# Side-chain chemistry at a nanobody interface with a bacterial thioesterase domain

A surface that mixes charged and nonpolar groups poses a double problem: a binder must shield the hydrocarbon from water while compensating any polar group that it buries along the way. The site considered here, on a bacterial thioesterase domain-containing protein, is such a surface. Its strands display glutamates and arginines beside aliphatic side chains, and the adjoining loops offer small residues and exposed backbone.

Target sequence: MTIPIADNYCFVCGRDNPRGLKIAVTYREAEMAAETELALPREFQGWAGVIHGGILATLLDEMMAHAVWHYAGPGLTLSLEIRFHAPLKPDEPILVRGVLHTQSGSRRLAEGEVIRLADGVRIASGKSRFLLLEKN

Starting nanobody: QVQLVESGGGLVQPGGSLRLSCAASGFTFSKEVLNWYRQVPGQGLEWVTSILTSSATFYADSVKGRFTVSRDNPKSTVSLQMNSLKPEDTGVYYCMALIVGKSVIPHWGQGTQVTVSS

This is the structural model for those sequences.
């Protein structure tokens, strides 16, 4: 299977997607982590005054994927598991991070979390499994 | 050893201004989010503002337009400019850093008293 091409159109981090979130990813090498900081405006709510859980799941998937891609190489998501621990209001700043766990072979495990930056409360968490692809 | 030391509090009349400062040490300041909290008499601890590693700022509704947070990464300081102060702003103001490592751990300063009284 050939490695997919990044064309800057990713809904989350793609700079060329006019409907995208355009998040910036930074890395913490010692933890094998990929991170972003943002606040989600009202346009991303589900119930009134509560950010849609699917948006948080999208951010978690993205950060875990960036951790895998940056530290191990491109891969396919095999599974994604999300848990929600607390509601998030619009305009509350958050940290979203994904962390690659060291694994052998072609499979990788990643974990992620959404942290409210005002008080350190864990809003959501994720676990994912990836299959690494061979480079061409 | 993470340390956060607030200063600049005092007594001021309604409509007045104060500038708070928080000097930080013991961590990589530029890589962490800084927050201001306050303990208002008769109320719980209240989040006031956050400044992110990008220097993006966020404010509680009660202080928007009156307070401005800023950071000086070379000097490892975060500052809070408080204008148009009201008696409701009276309280102890705390600087807090969320230190990101294996876990996310809040570290608090000792606080500085702000009193707004006619």
């Amino acid at each position: 299977m050939t490695i997919p091409i990044a064309d800057n159109y990713c809904f989350v981090c793609g700079r060329d997607n006019p409907r995208g979130l355009k998040i910036a990813v930074t890395y913490r090498e010692a933890e094998m982590a990929a991170e972003t900081e943002l606040a989600l405006p009202r346009e991303f709510q589900g119930w009134a005054g509560v950010i849609h859980g699917g948006i948080l799941a999208t951010l978690l998937d993205e950060m875990m994927a960036h951790a895998v891609w940056h530290y191990a190489g491109p891969g396919l998501t095999l599974s994604l598991e999300i848990r929600f621990h607390a509601p998030l209001k619009p305009d509350e700043p958050i940290l979203v991070r994904g962390v690659l766990h060291t694994q052998s072979g072609s499979r990788r495990l990643a974990e992620g979390e959404v942290i409210r930056l005002a008080d350190g409360v864990r809003i959501a968490s994720g676990k994912s499994r990836f299959l690494l692809l061979e480079k061409n | 050893q993470v340390q956060l030391v607030e200063s600049g509090g005092g007594l001021v009349q309604p409509g007045g201004s104060l500038r708070l400062s928080c000097a930080a040490s013991g961590f990589t300041f530029s890589k962490e989010v800084l927050n201001w909290y306050r303990q208002v008499p008769g109320q719980g601890l209240e989040w006031v503002t956050s400044i992110l590693t990008s220097s993006a700022t966020f404010y509680a509704d009660s202080v928007k337009g009156r307070f401005t947070v800023s950071r000086d990464n070379p000097k490892s300081t975060v500052s809070l400019q408080m204008n148009s102060l009201k008696p409701e702003d009276t309280g102890v103001y705390y600087c807090m850093a969320l230190i990101v490592g294996k876990s996310v751990i809040p570290h608090w300063g000792q606080g500085t008293q702000v009193t707004v009284s006619s």

All structures and outcomes are computed rather than measured, with each change in binding inferred from how a predictive model rates that variant's interface. Residues are numbered sequentially along each chain, without an antibody numbering scheme. Each variant is made from, and compared with, the working design, meaning the best sequence up to that point.

In the starting model, the nanobody's CDR1 meets target R28 and L117, while CDR2 covers target E37, A39 and P93. CDR3 reaches from target R28 and R97 to I115 and G120, and framework residues Y37 and W47 lie against target A118.

## The CDR3 backbone and the CDR2 face

The first substitution, G101S, adds a small polar side chain to a CDR3 glycine whose backbone hydrogen-bonds to target R97. Predicted binding is reduced. The nanobody can no longer be placed with confidence, and because serine retains the backbone groups needed for that bond, the original contact does not explain the loss.

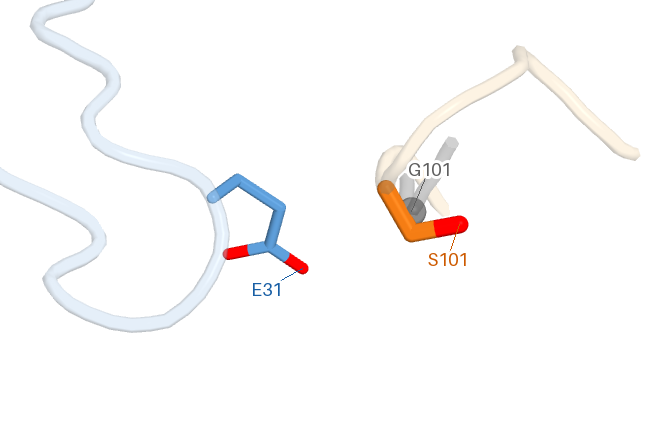
Nanobody substitution G101S near target E31, with the old residue in gray, the new side chain in orange and the target in blue. The close-ups each come from a single predicted structure, whose polar contacts are dashed; only those that persist from model to model count as bonds in the text.

G101K gives the same glycine, with its backbone bond to target R97, a long and positively charged side chain. The substitution is predicted to be tolerated, without a clear gain, so the working design keeps glycine. Lysine preserves the backbone bond and adds no steady contact, which suggests that the position can hold a side chain without profiting from it.

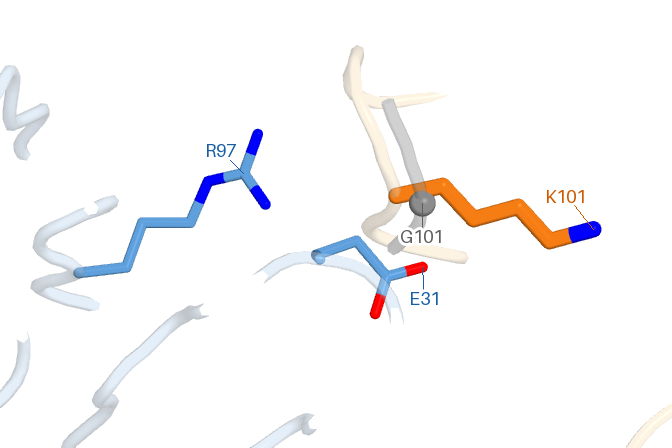
Nanobody substitution G101K with target E31 and R97.

In CDR2, F58 rests its ring against target A39 and P93, and F58T exchanges it for a small, polar threonine. This variant has reduced predicted binding. No reliable arrangement of the complex emerges; threonine is probably too short to cover the nonpolar patch formed by the alanine and proline.

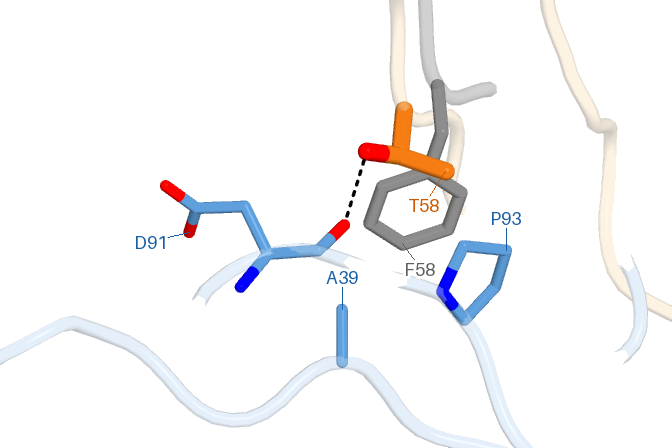
Nanobody substitution F58T with target A39, D91 and P93.

G101Y places an aromatic ring on the CDR3 residue that bonds through its backbone to target R97. The change is predicted to be damaging, and the binding geometry becomes uncertain. Size alone cannot account for this position, since small serine and bulky tyrosine both fare worse than lysine. Lysine's flexibility, or its charge near target E31, may offset a cost of replacing glycine.

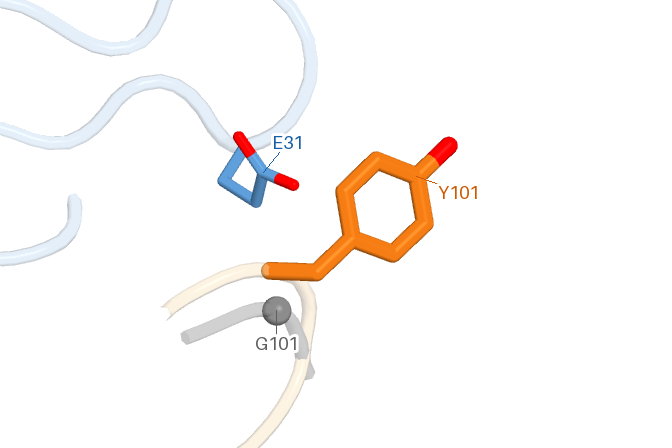
Nanobody substitution G101Y beside target E31.

Nanobody L52 lies against target E37, and L52Q replaces its branched hydrocarbon with an amide-bearing chain of similar size. Predicted binding is greatly reduced. The model finds no dependable placement for the variant. Although glutamine could in principle hydrogen-bond to glutamate, the position is also near target P93 and L117, surroundings that may favor a nonpolar residue.

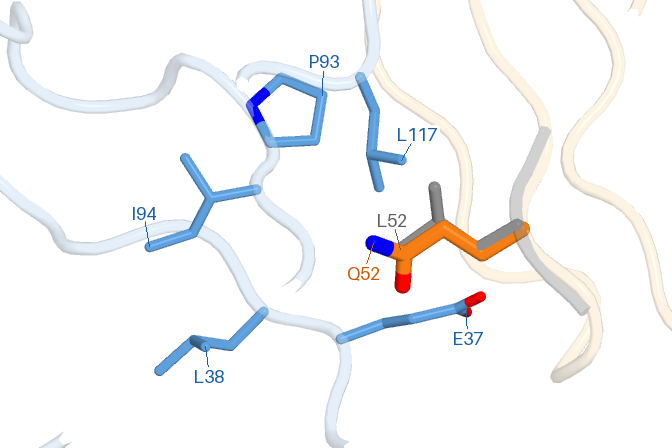
Nanobody variant L52Q laid onto the working design's pose, with target E37, L38, P93, I94 and L117.

## The surface around target P93 and A118

At the base of CDR3, M96 only grazes target A118 and D119. M96F substitutes a rigid ring for its flexible chain, and is predicted to be severely damaging. With no trustworthy complex to inspect, one plausible reading is that phenylalanine crowds either this target loop or the nanobody residues that receive it.

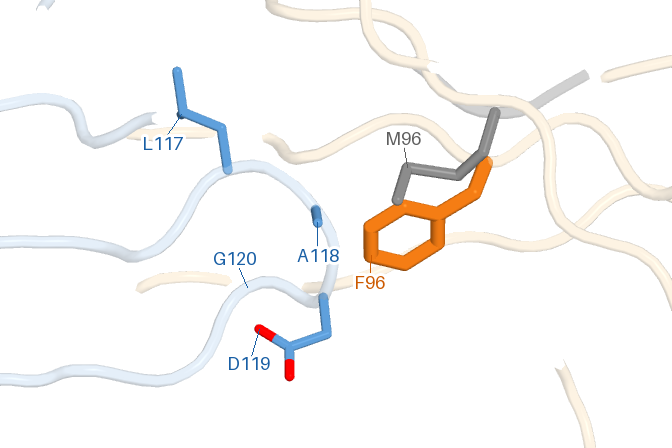
Nanobody substitution M96F with target L117, A118, D119 and G120.

S50K lengthens a CDR2 serine that makes only marginal contact with target P93 and A118, and gives it a positive charge. The result is a large reduction in predicted binding. The variant's position on the target is unresolved, but lysine would probably have to shed water in a largely nonpolar space, with target R116 also nearby.

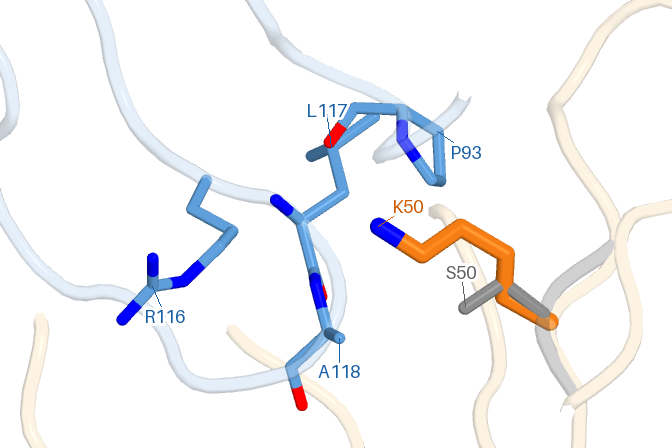
Nanobody variant S50K superimposed on the working design's pose, with target P93, R116, L117 and A118.

L52V keeps the nanobody residue against target E37 nonpolar, but shortens it and moves its branch toward the backbone. Predicted binding is reduced, though less than with glutamine. The complex is again uncertain. Together, these variants suggest that both the hydrophobicity and the reach of leucine matter.

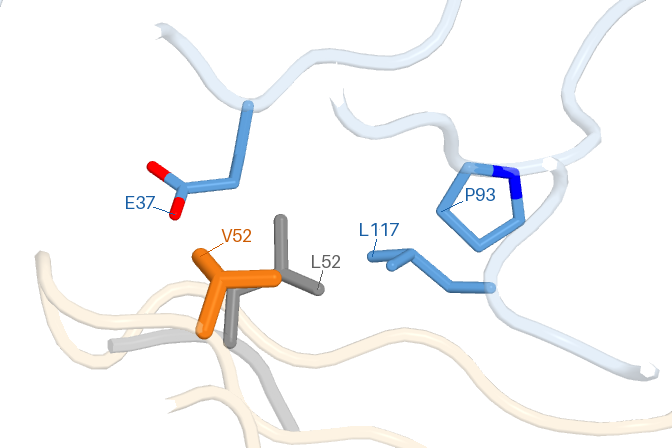
Nanobody substitution L52V with target E37, P93 and L117.

## The CDR3 flank and the target's strands

I105T makes a hydrophobic CDR3 residue smaller and more polar, at a position with no persistent target contact. Predicted binding is improved, and the substitution enters the working design. Threonine makes no steady contact either, and nanobody V100 loses its contact with target L95, so the interface offers no direct explanation. An effect on the conformation of CDR3 is possible.

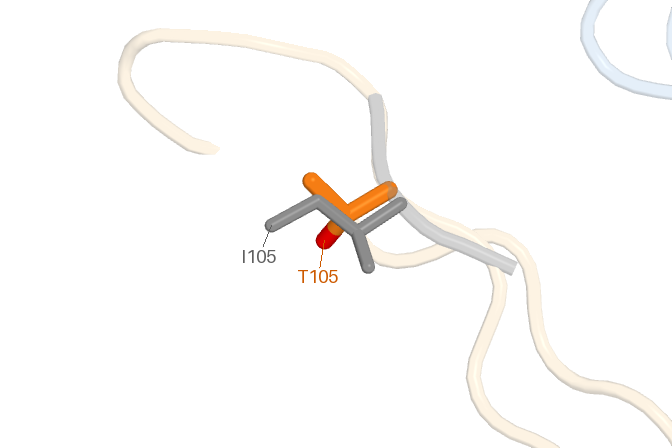
Nanobody substitution I105T, with no target residue near enough to be drawn.

In CDR1, V33 sits against target L117, and V33R replaces it with a long, cationic arginine. This is predicted to be strongly advantageous, and it joins I105T in the working design. The arginine keeps the contact with target L117 and forms salt bridges to target E35 and E37. Pairing with these carboxylates appears to outweigh its closeness to the like-charged target R28. In CDR3, V100 shifts its packing from target R28 to L95, and V104 gains contact with target G120.

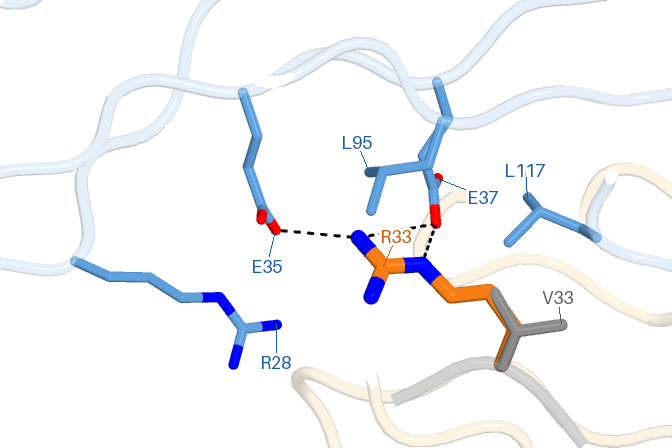
Nanobody substitution V33R with target R28, E35, E37, L95 and L117.

V104Y introduces a large phenolic side chain where the CDR3 valine now touches target I115 and G120. Predicted binding is sharply reduced, and valine stays. The model cannot settle on a bound arrangement, perhaps because a space suited to a compact aliphatic group cannot take the ring without displacing CDR3.

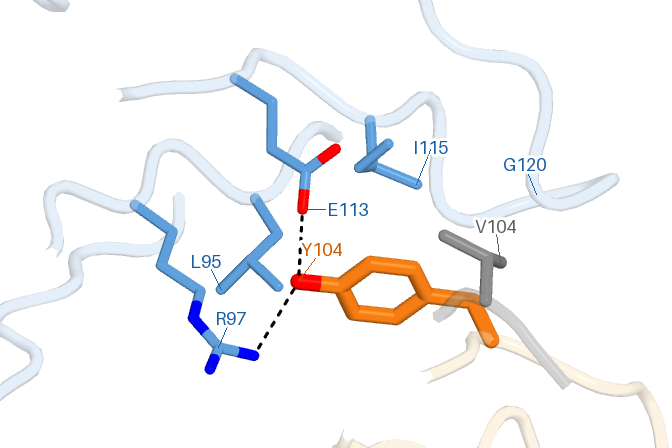
Nanobody substitution V104Y with target L95, R97, E113, I115 and G120.

## Contacts with target L117 and R97

S50L puts an aliphatic side chain in place of the CDR2 serine, which in the working design just brushes target A118. The variant shows improved predicted binding and is carried forward. Leucine settles against target P93 and L117, apparently filling a space that suits hydrocarbon better than the lysine tried in the starting design. Elsewhere, nanobody S54 gains a hydrogen bond to target E37, and nanobody V100 makes packing and backbone contacts with target R28. Packing is lost between nanobody L52, V100 and V104 and target P93, L95 and G120, respectively.

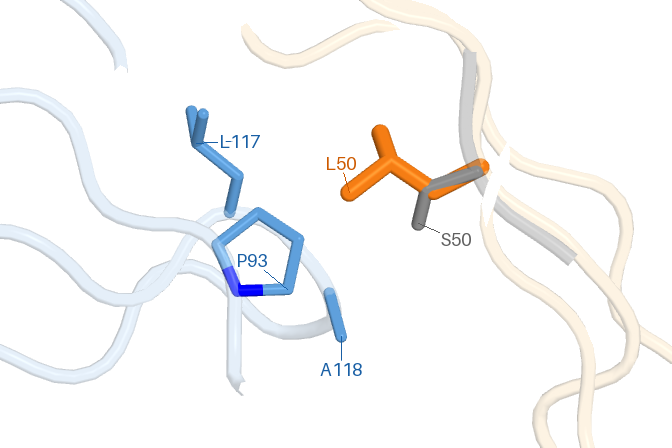
Nanobody substitution S50L with target P93, L117 and A118.

G101K is now made in a working design carrying V33R+S50L+I105T, where the glycine still bonds through its backbone to target R97. Predicted binding is essentially unchanged, and glycine is retained. Lysine keeps that bond and leans against target E31, while CDR3 gains packing with target L95, I115 and G120. However, nanobody V100 releases target R28 and nanobody S54 loses a hydrogen bond to target E37, so gains and losses may cancel.

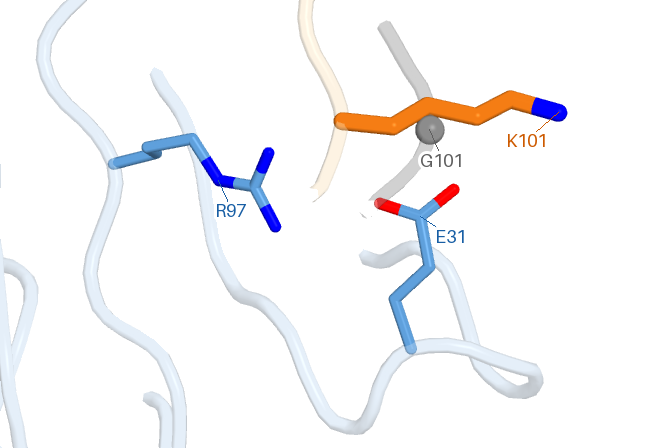
Nanobody substitution G101K beside target E31 and R97.

The amide of N35, in CDR1, hydrogen-bonds to the backbone of target L117 and lies against target A118. N35I replaces it with a branched hydrocarbon, and predicted binding is greatly reduced. Isoleucine makes only glancing contact with target L117, and nanobody S54 loses its hydrogen bonds to target E37. New packing of nanobody R33 against target L95, and of nanobody V100 against target R97, does not compensate. The likely cost is a target backbone group left without its polar partner.

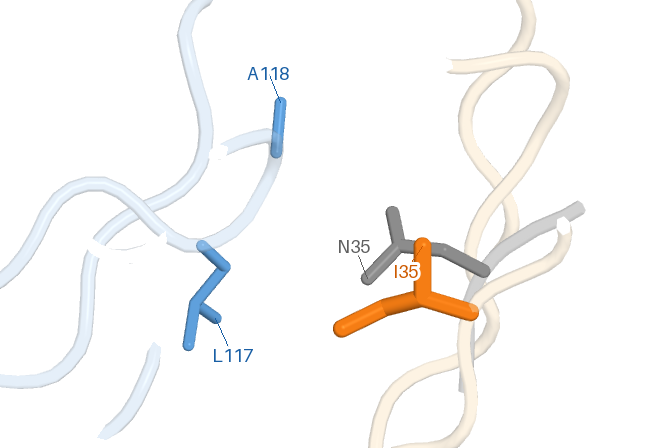
Nanobody substitution N35I with target L117 and A118.

## CDR1 and CDR2 between target E37 and A118

L52E puts a carboxylate on the nanobody residue that rests against target E37. The substitution is predicted to be highly damaging. No convincing complex is obtained, and repulsion between the glutamates is a reasonable suspicion. Neutral glutamine was also very costly in the starting design, however, so losing leucine's nonpolar surface may be explanation enough.

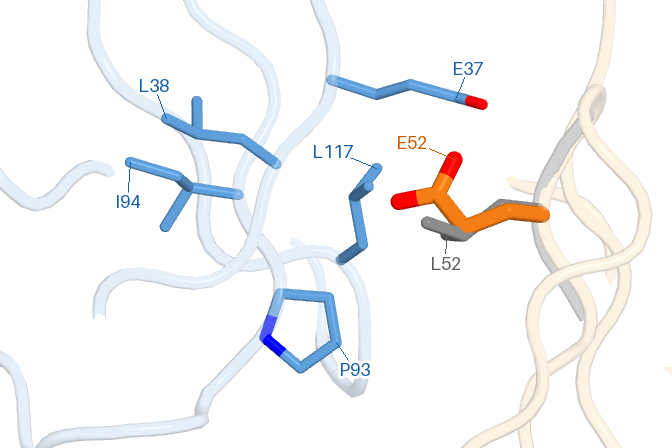
Nanobody variant L52E laid onto the working design's pose, with target E37, L38, P93, I94 and L117.

N35L offers a closer match in shape to the CDR1 asparagine, which bonds to the target L117 backbone and touches target A118. Predicted binding is strongly reduced. Leucine maintains the contact with target A118 but cannot form the hydrogen bond. Nanobody S54 also loses its bonds to target E37, and nanobody L98 its contact with target G120. That both leucine and isoleucine fare so poorly points to the amide as the important feature.

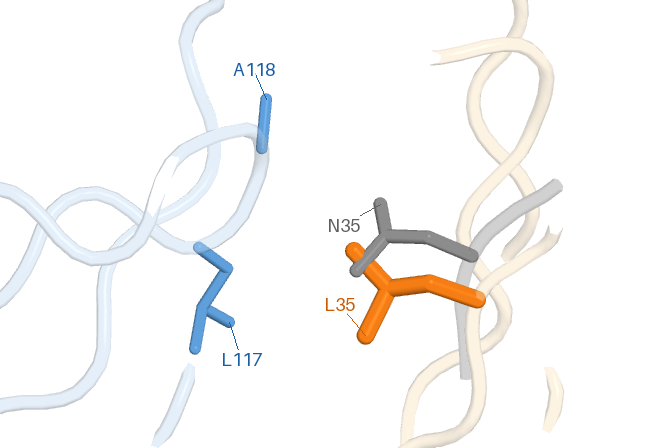
Nanobody substitution N35L with target L117 and A118.

In CDR2, T53 lies against target E37 and hydrogen-bonds to it through both backbone and hydroxyl. T53G removes the side chain, a change predicted to be damaging. Of this residue's contacts, only the backbone bond survives, and neighboring S54 also loses a hydrogen bond to target E37. Nanobody R33 gains packing with target E37 and L95, while nanobody V100 moves from target R28 to L95. The probable cause is a thinner hydrogen-bond network around the carboxylate, perhaps compounded by a more flexible loop.

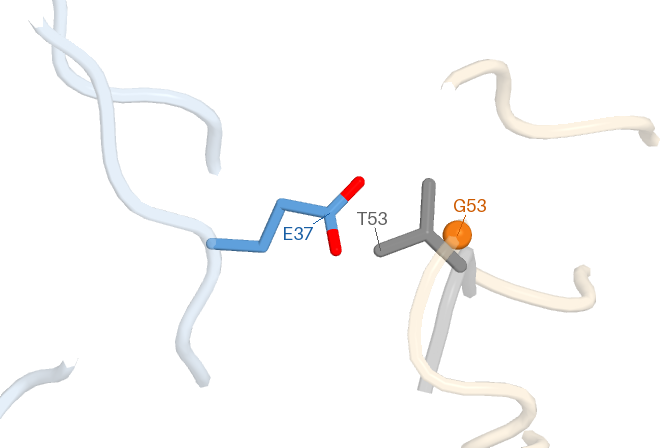
Nanobody substitution T53G with target E37.

## The interface as a whole

The best design overall carries V33R+S50L+I105T. Its predicted binding is greatly improved over that of the starting nanobody, and its interface is modelled with confidence.

Final sequence: QVQLVESGGGLVQPGGSLRLSCAASGFTFSKERLNWYRQVPGQGLEWVTLILTSSATFYADSVKGRFTVSRDNPKSTVSLQMNSLKPEDTGVYYCMALIVGKSVTPHWGQGTQVTVSS

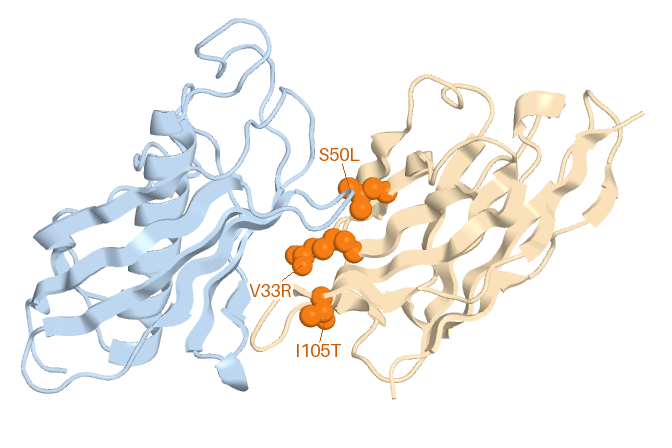
The whole final complex, with the target in pale blue, the nanobody in pale orange and the side chains that differ from the start as orange spheres.

The predictions favor a binder that meets the target's acidic pair, E35 and E37, with arginine at position 33, supported by hydrogen bonds from nanobody T53 and S54 to target E37. They also favor nonpolar cover over target A39, P93 and L117, supplied by nanobody L50 and F58, with a leucine alongside at position 52. At the target's L117–A118 loop, the preferred partner is asparagine at position 35, whose amide can bond to backbone. Nanobody Y37 and W47 against target A118, L98 against target L117, and the salt bridge from nanobody E32 to target R28 persist in the model, although no variant tests them.

In CDR3, the predictions favor a compact valine against target I115 and, for reasons the contacts do not reveal, threonine over isoleucine at position 105. Glycine or lysine at position 101 maintains the backbone bond to target R97, whereas serine and tyrosine are disfavored. The other binder changes that the predictions advise against are aromatic bulk at 96 or 104, lysine at 50, polar or shorter residues at 52, smaller side chains at 53 or 58, and hydrocarbon in place of the amide at 35.